# Antibody swaps against a Nocardioides helix-turn-helix protein

The target is a helix-turn-helix domain-containing protein from Nocardioides.

Target sequence: METSLRAISSAAAGLEPMLSIDELSEYLDVPVRTLYDWRLTGRGPRAVHVGRALRYLVCDVRTWVEAQREQAPGEP

Starting antibody Fv, numbered sequentially along each chain (H: marks heavy, L: marks light, and target residues have no prefix): VH: EVQLVQSGAEVKKPGSSVKVSCKASGGTFNRLAISWVRQAPGQGLEWMGGYIVKYDFTNYAQKFQGRVTITADESTSTAYMELSSLRSEDTAVYYCARSPEYDEDDSSYYLGYLPYWGQGTLVTVSS VL: DIQMTQSPSSLSASVGDRVTITCRASQSVLGLLNWYQQKPGKAPKLLIYDVSTLQSGVPSRFSGSGSGTDFTLTISSLQPEDFATYYCQQDYSLPSTFGQGTKLEIK

Folding the sequences together gives this model.
Amino acid sequence: METSLRAISSAAAGLEPMLSIDELSEYLDVPVRTLYDWRLTGRGPRAVHVGRALRYLVCDVRTWVEAQREQAPGEP
Amino acid sequence: EVQLVQSGAEVKKPGSSVKVSCKASGGTFNRLAISWVRQAPGQGLEWMGGYIVKYDFTNYAQKFQGRVTITADESTSTAYMELSSLRSEDTAVYYCARSPEYDEDDSSYYLGYLPYWGQGTLVTVSS
Amino acid sequence: DIQMTQSPSSLSASVGDRVTITCRASQSVLGLLNWYQQKPGKAPKLLIYDVSTLQSGVPSRFSGSGSGTDFTLTISSLQPEDFATYYCQQDYSLPSTFGQGTKLEIK
Repeated sequence: METSLRAISSAAAGLEPMLSIDELSEYLDVPVRTLYDWRLTGRGPRAVHVGRALRYLVCDVRTWVEAQREQAPGEP
Repeated sequence: EVQLVQSGAEVKKPGSSVKVSCKASGGTFNRLAISWVRQAPGQGLEWMGGYIVKYDFTNYAQKFQGRVTITADESTSTAYMELSSLRSEDTAVYYCARSPEYDEDDSSYYLGYLPYWGQGTLVTVSS
Repeated sequence: DIQMTQSPSSLSASVGDRVTITCRASQSVLGLLNWYQQKPGKAPKLLIYDVSTLQSGVPSRFSGSGSGTDFTLTISSLQPEDFATYYCQQDYSLPSTFGQGTKLEIK
């Protein structure tokens, strides 16, 4: 995955960086069709519409990833 | 230049299946999204489902979920729609339609508006 | 699913008239609203996409407007070739959905 110039520029300016659906697919190692399926079933990270383009805020991706963590065995 | 050519009219019995083909020319098939839309006699347009070639992603309208299958063959630039368990109310003209050709650098392809349509395929379901 | 409701279902008009057709979505579609024209025995033809953008080759007498849930197709001066059925379509949310159609007839 190439690091997006857009994502780098957003971080430098203090703006929340975004991923395209292709960039998210590469990051999670999940096919794009699966990300679309997740959207249909209310699963996966929250998406943002920018015109016809689909984007994902990095903070939303992080939040979603944290929510996927299994409870460790014996953890209270 | 851009053409969508569909297979010919079919007459089917209730309970059988039909598979309609749609050959796309005048573009790069992998950069297209294909939708299937039907129209019963005297009725409006009904979106059945669509397929984004690059992502191998399908979506079906709930009314058809479980009876419709949309596939494609990239080597022949052809999309297919198969509708099973046919009933008399499935008598309709079935259209394939396609998206604009997306750029290879587009950050996401989508099922959107439909500038190009096939000629339609009449499927008649009667006993 | 997002329901699209067109109004009126049919109307009669004369050549030269200004015609307005409306389309209402059951929830916001964020400007992802398209308009099609269909003549008997023919496939639909895209007129306008993204609310107000004219498809190539579509006459400038066609225009679109609206936002959110309420959208309008306007034909500023009807021509004989404009008598047809018109459909709106949202492509914001899957499954994509069409309005029920508006039939425009010669008075």

Every structure and binding outcome here comes from computation, not experiment.

Mutant 1. H:D106G removes an acidic side chain in CDR-H3 that has no lasting contact with the target. Predicted affinity is about the same, so the starting design remains the incumbent. The glycine grazes D22, and H:Y110 gains contact with Y36. The aspartate appears to contribute little.

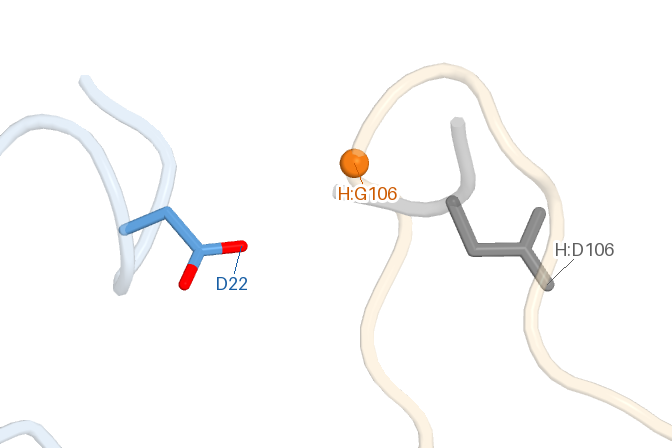
H:D106G near D22, with the old side chain in gray, the new residue in orange and target residues in blue. Throughout, dashed lines are the polar contacts of just the one model drawn; only those that persist from model to model count as bonds in the text.

Mutant 2. H:Y110K replaces a CDR-H3 tyrosine that rests against R52, in a target loop. The modelled interaction gets weaker. No reliable pose emerges, but trading an aromatic ring for a positive charge beside an arginine plausibly costs packing and adds repulsion.

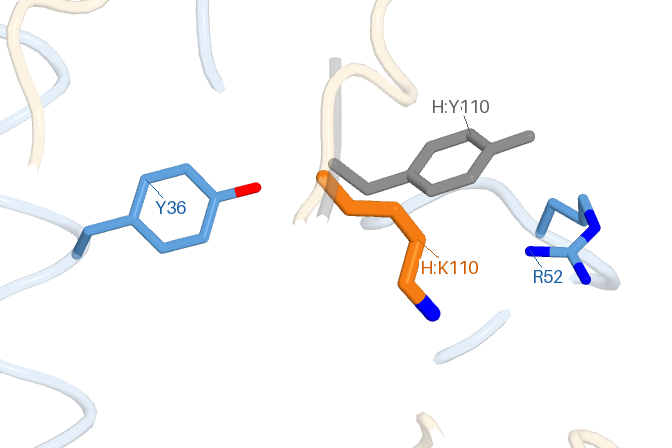
H:Y110K with target residues Y36 and R52.

Mutant 3. H:Y55R/H:S107P/H:Y113L changes two heavy-chain loops. In CDR-H2, H:Y55 hydrogen-bonds to D22 and lies against D22, V32 and Y36. In CDR-H3, H:S107 touches S20 and hydrogen-bonds to R55, while H:Y113 leans on R52. Together the swaps are expected to reduce affinity. The pose is uncertain, and although losing the aromatic rings could matter, no single swap can be blamed.

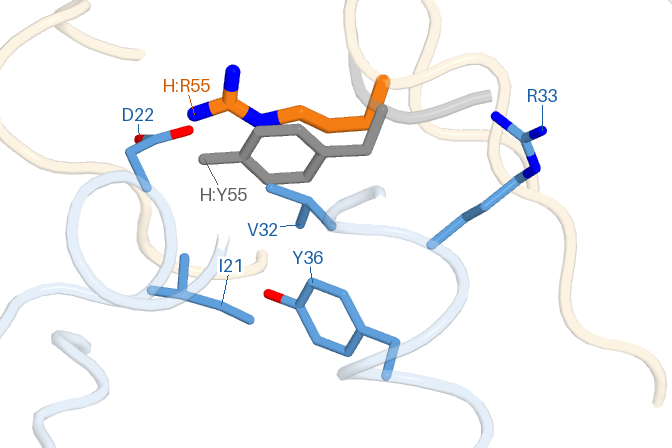
H:Y55R laid onto the earlier design's pose, with I21, D22, V32, R33 and Y36.

Mutant 4. H:F57Q puts a polar amide in place of a CDR-H2 phenylalanine that sits against the helical residues Y36 and L40. Predicted affinity decreases. The new contacts cannot be placed with confidence, but flexible glutamine is probably a poor substitute for a broad ring on this hydrophobic patch.

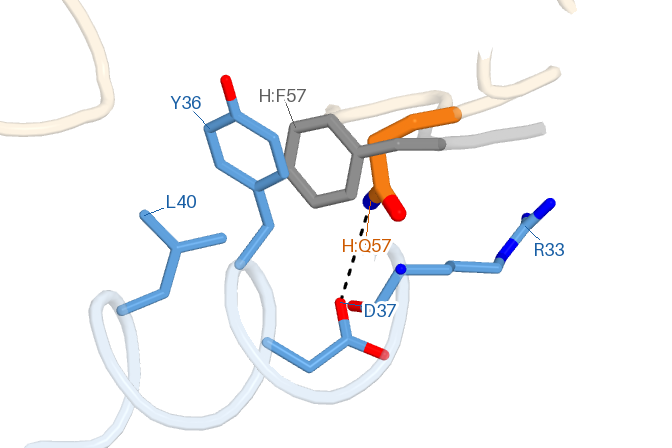
H:F57Q beside R33, Y36, D37 and L40.

Mutant 5. In H:D56I/H:F57H/L:N34T, the same phenylalanine changes along with H:D56, which brushes R33, and L:N34, which brushes R52. The result is a weaker modelled interaction, with no dependable pose. Histidine's smaller, more polar ring may cover Y36 and L40 less well, though the other swaps could also be responsible.

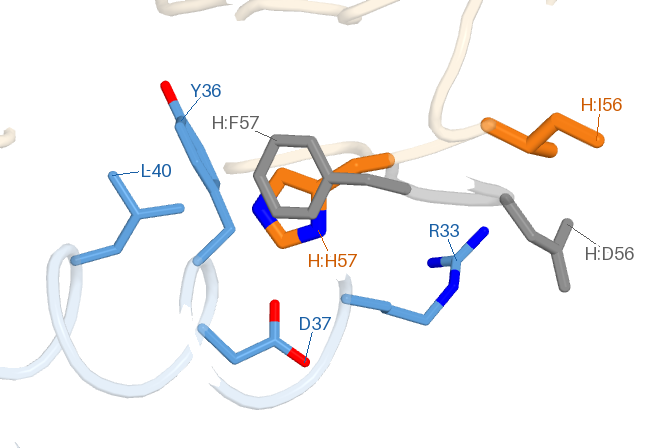
H:F57H and H:D56I with R33, Y36, D37 and L40.

Mutant 6. L:Y92L exchanges the CDR-L3 tyrosine that contacts H49, on a target strand, for leucine. Predicted affinity holds roughly steady, and the incumbent stays. Leucine also lies against H49, suggesting that this contact needs neither an aromatic ring nor a hydroxyl.

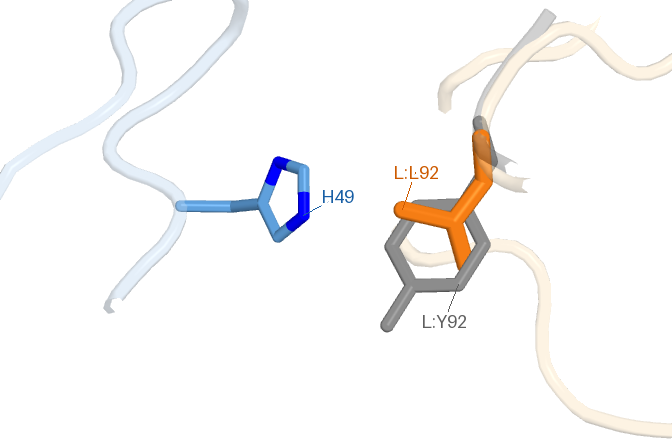
L:Y92L next to target residue H49.

Mutant 7. H:F57W/H:D106N/L:P95I enlarges the ring facing Y36 and L40 and changes two residues with no persistent target contact. Predicted affinity increases greatly, and this mutant becomes the incumbent, carrying all three swaps forward. H:W57 lies against R33 and Y36 and hydrogen-bonds to D37, while L:L94 gains contact with Y36 and R39. Tryptophan offers both a wide face and a ring NH, a plausible match for this partly hydrophobic, partly charged helix. H:N106 and L:I95 still make no lasting contact, but they may alter loop shape, so the credit belongs to the set.

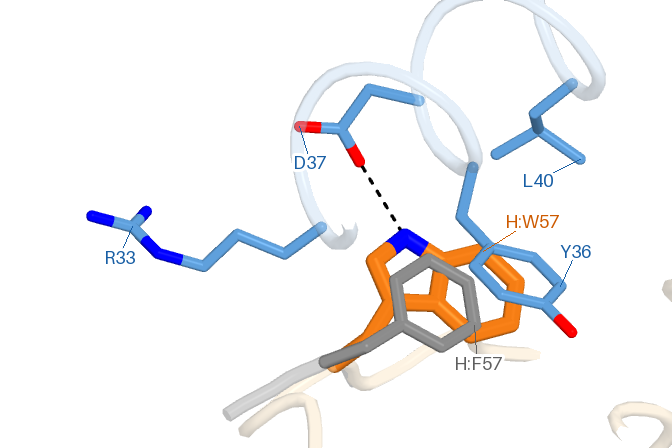
H:F57W with R33, Y36, D37 and L40.

Mutant 8. H:Y55N/H:W57Y/H:Y110M replaces three aromatics. H:Y55 engages D22, V32 and Y36, and H:W57 engages R33, Y36 and D37. In this incumbent, H:Y110 hydrogen-bonds to H49 and rests against H49, R52 and L54. The modelled interaction gets much weaker. With no trustworthy pose, the likely explanation is lost packing and hydrogen bonding, and each swap's share is unknown.

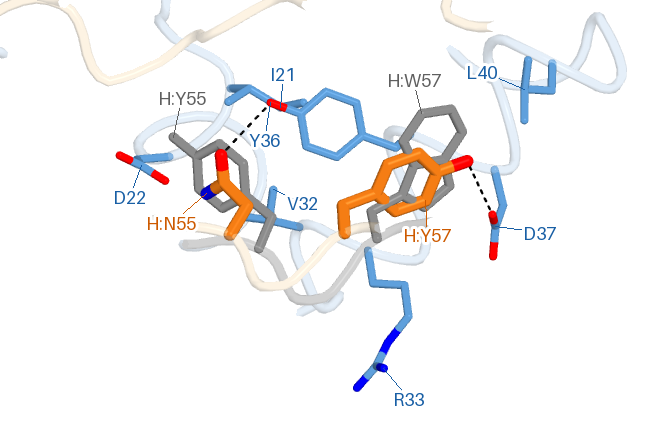
H:Y55N and H:W57Y among I21, D22, V32, R33, Y36, D37 and L40.

Mutant 9. H:D56E lengthens an acidic CDR-H2 side chain that only skims R33. The swap is expected to leave affinity about the same and is not kept. Glutamate also just skims R33, so the extra reach apparently adds little.

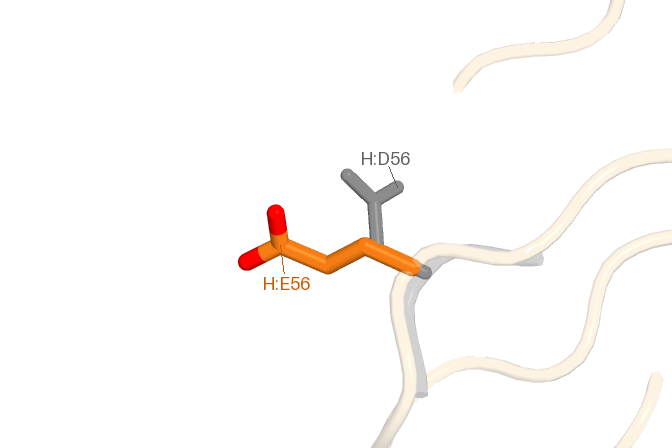
H:D56E, with no target residue close enough to be drawn.

Mutant 10. L:D91L substitutes leucine for a CDR-L3 aspartate that forms a salt bridge with R52. Predicted affinity decreases sharply, and the complex has no reliable pose. Leucine is roughly similar in shape but cannot pair with arginine's charge, which points to the salt bridge as an important anchor.

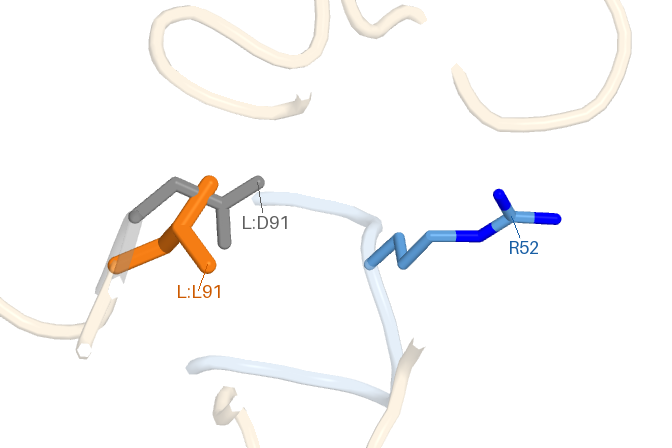
L:D91L beside R52.

Mutant 11. H:S108Q/L:L30Y/L:D50E enlarges three side chains. H:S108 touches R52 and hydrogen-bonds to its backbone, L:L30 in CDR-L1 contacts H49, and L:D50 in CDR-L2 forms another salt bridge with R52. The combination is expected to reduce affinity. L:E50 keeps the bridge and presses against R52, but H:Q108 only grazes Y36 and R52, and L:Y30 has no lasting contact. The losses at those two positions may explain the decline, though none of the swaps is tested alone.

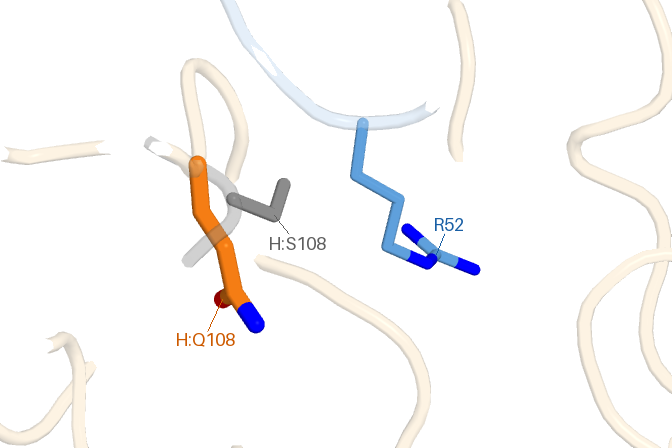
H:S108Q with target residue R52.

Mutant 12. H:Y55K/H:S108N/L:L94Y alters the tyrosine against D22, V32 and Y36, the serine bonded to the R52 backbone, and the CDR-L3 leucine against Y36, R39 and L40. A much weaker modelled interaction follows, and the pose is unresolved. Lysine could in principle pair with D22, but would probably not reproduce the ring's packing. The larger residues at the other two sites may also fit poorly.

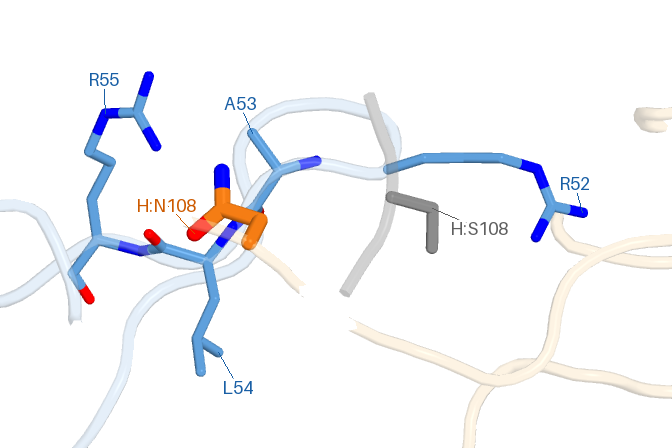
H:S108N laid onto the earlier design's pose, with R52, A53, L54 and R55.

Mutant 13. L:L94E introduces an acid where leucine meets Y36, R39 and L40. There is little change in predicted affinity, and the incumbent stays. Glutamate lies against R39 and forms a salt bridge with it, while H:W57 gains contact with L40 and H:S107 hydrogen-bonds to R55. These gains may simply offset the leucine's lost hydrophobic contacts.

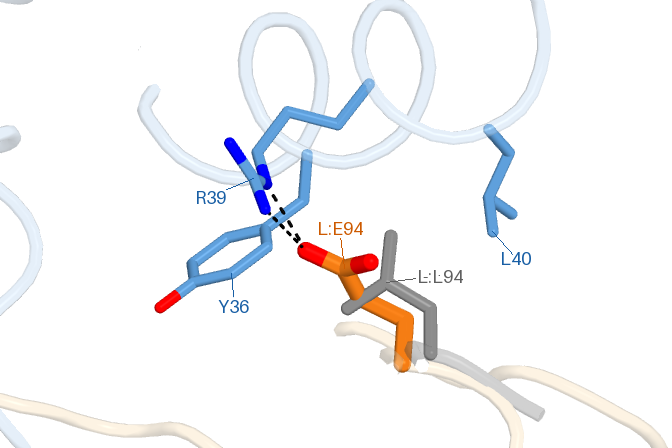
L:L94E with Y36, R39 and L40.

Mutant 14. L:D50G removes the CDR-L2 side chain that pairs with R52. The modelled interaction gets weaker. Glycine scarcely reaches R52, and H:Y110 loses its hydrogen bond to H49 and its packing against H49 and L54. The missing charge pair is the likely cause, perhaps compounded by the shift nearby.

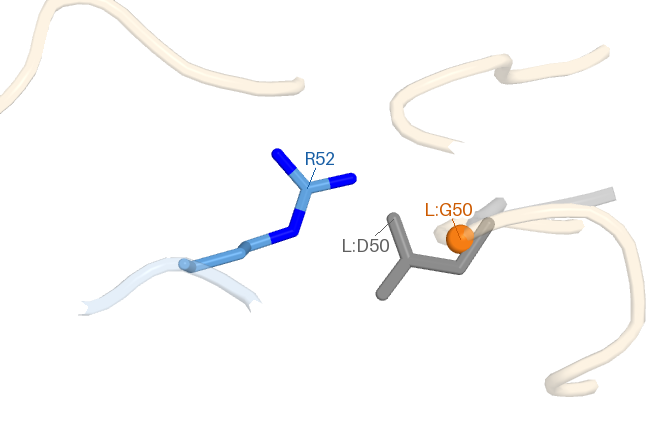
L:D50G near R52.

Mutant 15. H:S107D places an acid at a CDR-H3 position that now only brushes R52 and A53. Predicted affinity is essentially unchanged, so the serine stays. The aspartate contacts S20 and forms a salt bridge with R55, and H:S108 gains a hydrogen bond to the L54 backbone. The added contacts do not explain the flat result, though the cost of stripping water from charged groups may cancel their benefit.

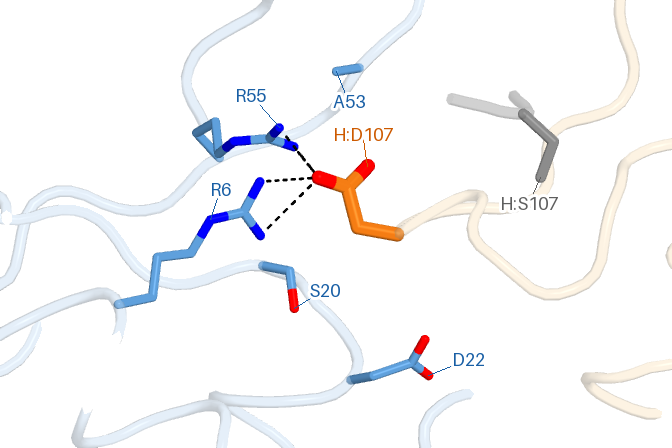
H:S107D with the old binder laid onto the new pose, showing R6, S20, D22, A53 and R55.

Mutant 16. H:N59Y puts an aromatic ring in place of a CDR-H2 asparagine that rests against L40. This is expected to reduce affinity substantially. No convincing pose is available, but tyrosine may be too bulky for the space beside the helix and H:W57.

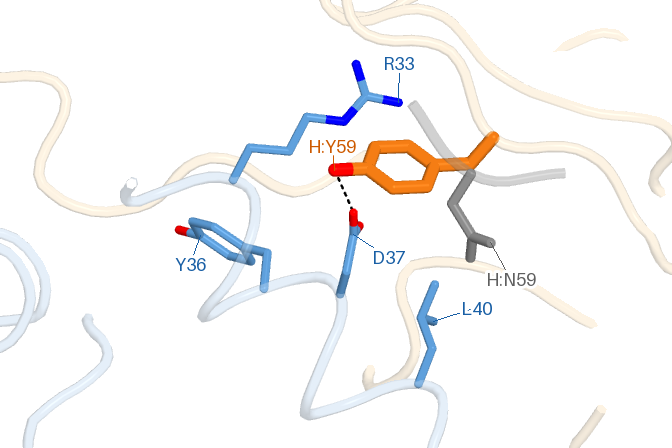
H:N59Y with R33, Y36, D37 and L40.

Mutant 17. L:D50L gives the CDR-L2 salt-bridge partner of R52 a hydrophobic side chain. Predicted affinity decreases. Leucine still lies against R52, but L:L32 loses its contact with that arginine, and the H:Y109 backbone loses its hydrogen bond to Y36. Taken with the glycine result, this suggests that filling the space cannot replace the negative charge.

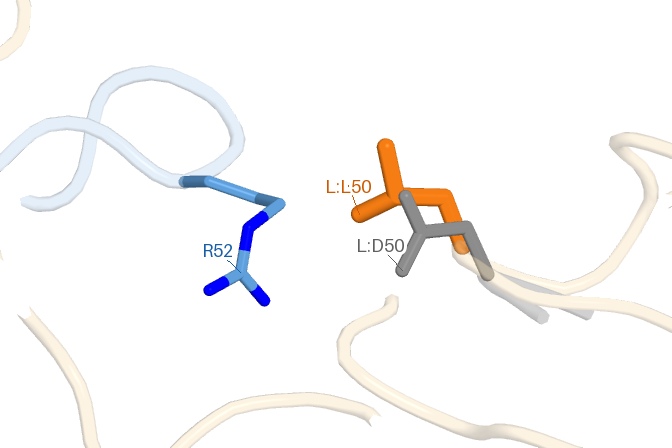
L:D50L beside R52.

Mutant 18. H:L111P places proline at a CDR-H3 position with no persistent target contact. The modelled interaction gets stronger, and the mutant becomes the incumbent. Proline makes no lasting contact either, but H:W57 gains packing against D37 and L40, and H:Y109 against R52. Meanwhile, H:Y109 loses its backbone hydrogen bond to Y36, and H:Y110 lets go of H49. The effect seems indirect, perhaps because proline restricts the loop to a favorable shape.

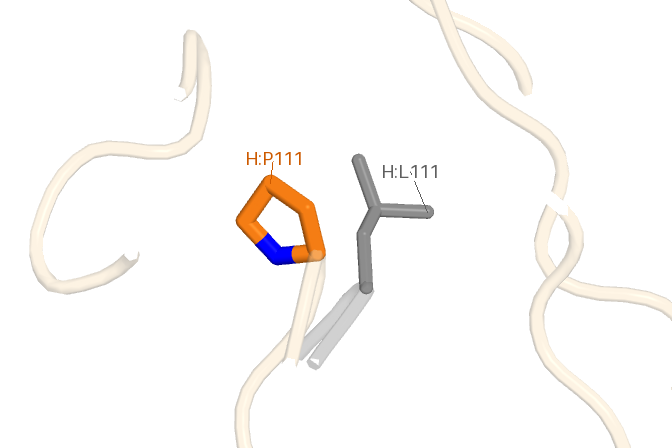
H:L111P, with no target residue near enough to be shown.

The best design overall is mutant 18, which carries H:F57W/H:D106N/H:L111P/L:P95I. Its predicted affinity is much higher than that of the starting design, and its interface is modelled with moderate confidence.

Final sequence: VH: EVQLVQSGAEVKKPGSSVKVSCKASGGTFNRLAISWVRQAPGQGLEWMGGYIVKYDWTNYAQKFQGRVTITADESTSTAYMELSSLRSEDTAVYYCARSPEYDEDNSSYYPGYLPYWGQGTLVTVSS VL: DIQMTQSPSSLSASVGDRVTITCRASQSVLGLLNWYQQKPGKAPKLLIYDVSTLQSGVPSRFSGSGSGTDFTLTISSLQPEDFATYYCQQDYSLISTFGQGTKLEIK

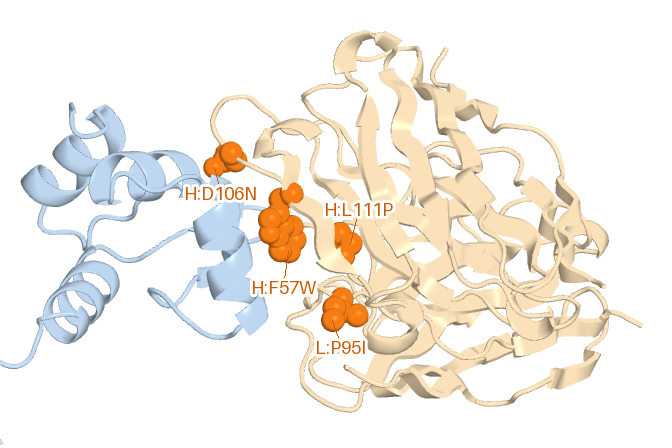
The whole final complex, with the target in pale blue, the binder in pale orange and side chains that differ from the start as orange spheres.

What does this target want from a binder? The predictions favor surrounding R52 with acids and packing partners. L:D91 and L:D50 supply the salt bridges, while H:Y109, H:Y113 and L:L32 lie against the arginine. Removing either charge lowers predicted affinity, most severely at L:D91. Tyrosine is also favored over lysine at H:Y110.

On the helical surface, the predictions favor aromatics at particular sites. H:Y55 covers V32 and Y36 and hydrogen-bonds to D22, which also pairs with H:K54. H:W57, which arrived with two other swaps, spans R33, Y36 and L40 and hydrogen-bonds to D37. H:I52, L:L94 and the compact H:N59 complete the patch. Avoid trading the ring at heavy position 57 for a flexible polar chain, or replacing H:N59 with bulky tyrosine.

Elsewhere, L:Y92 tolerates leucine and L:L94 tolerates glutamate, but new salt bridges to R39 or R55 bring no clear predicted gain. The predictions do favor proline at heavy position 111, which suggests that the shape of CDR-H3 matters alongside the residues that touch the target.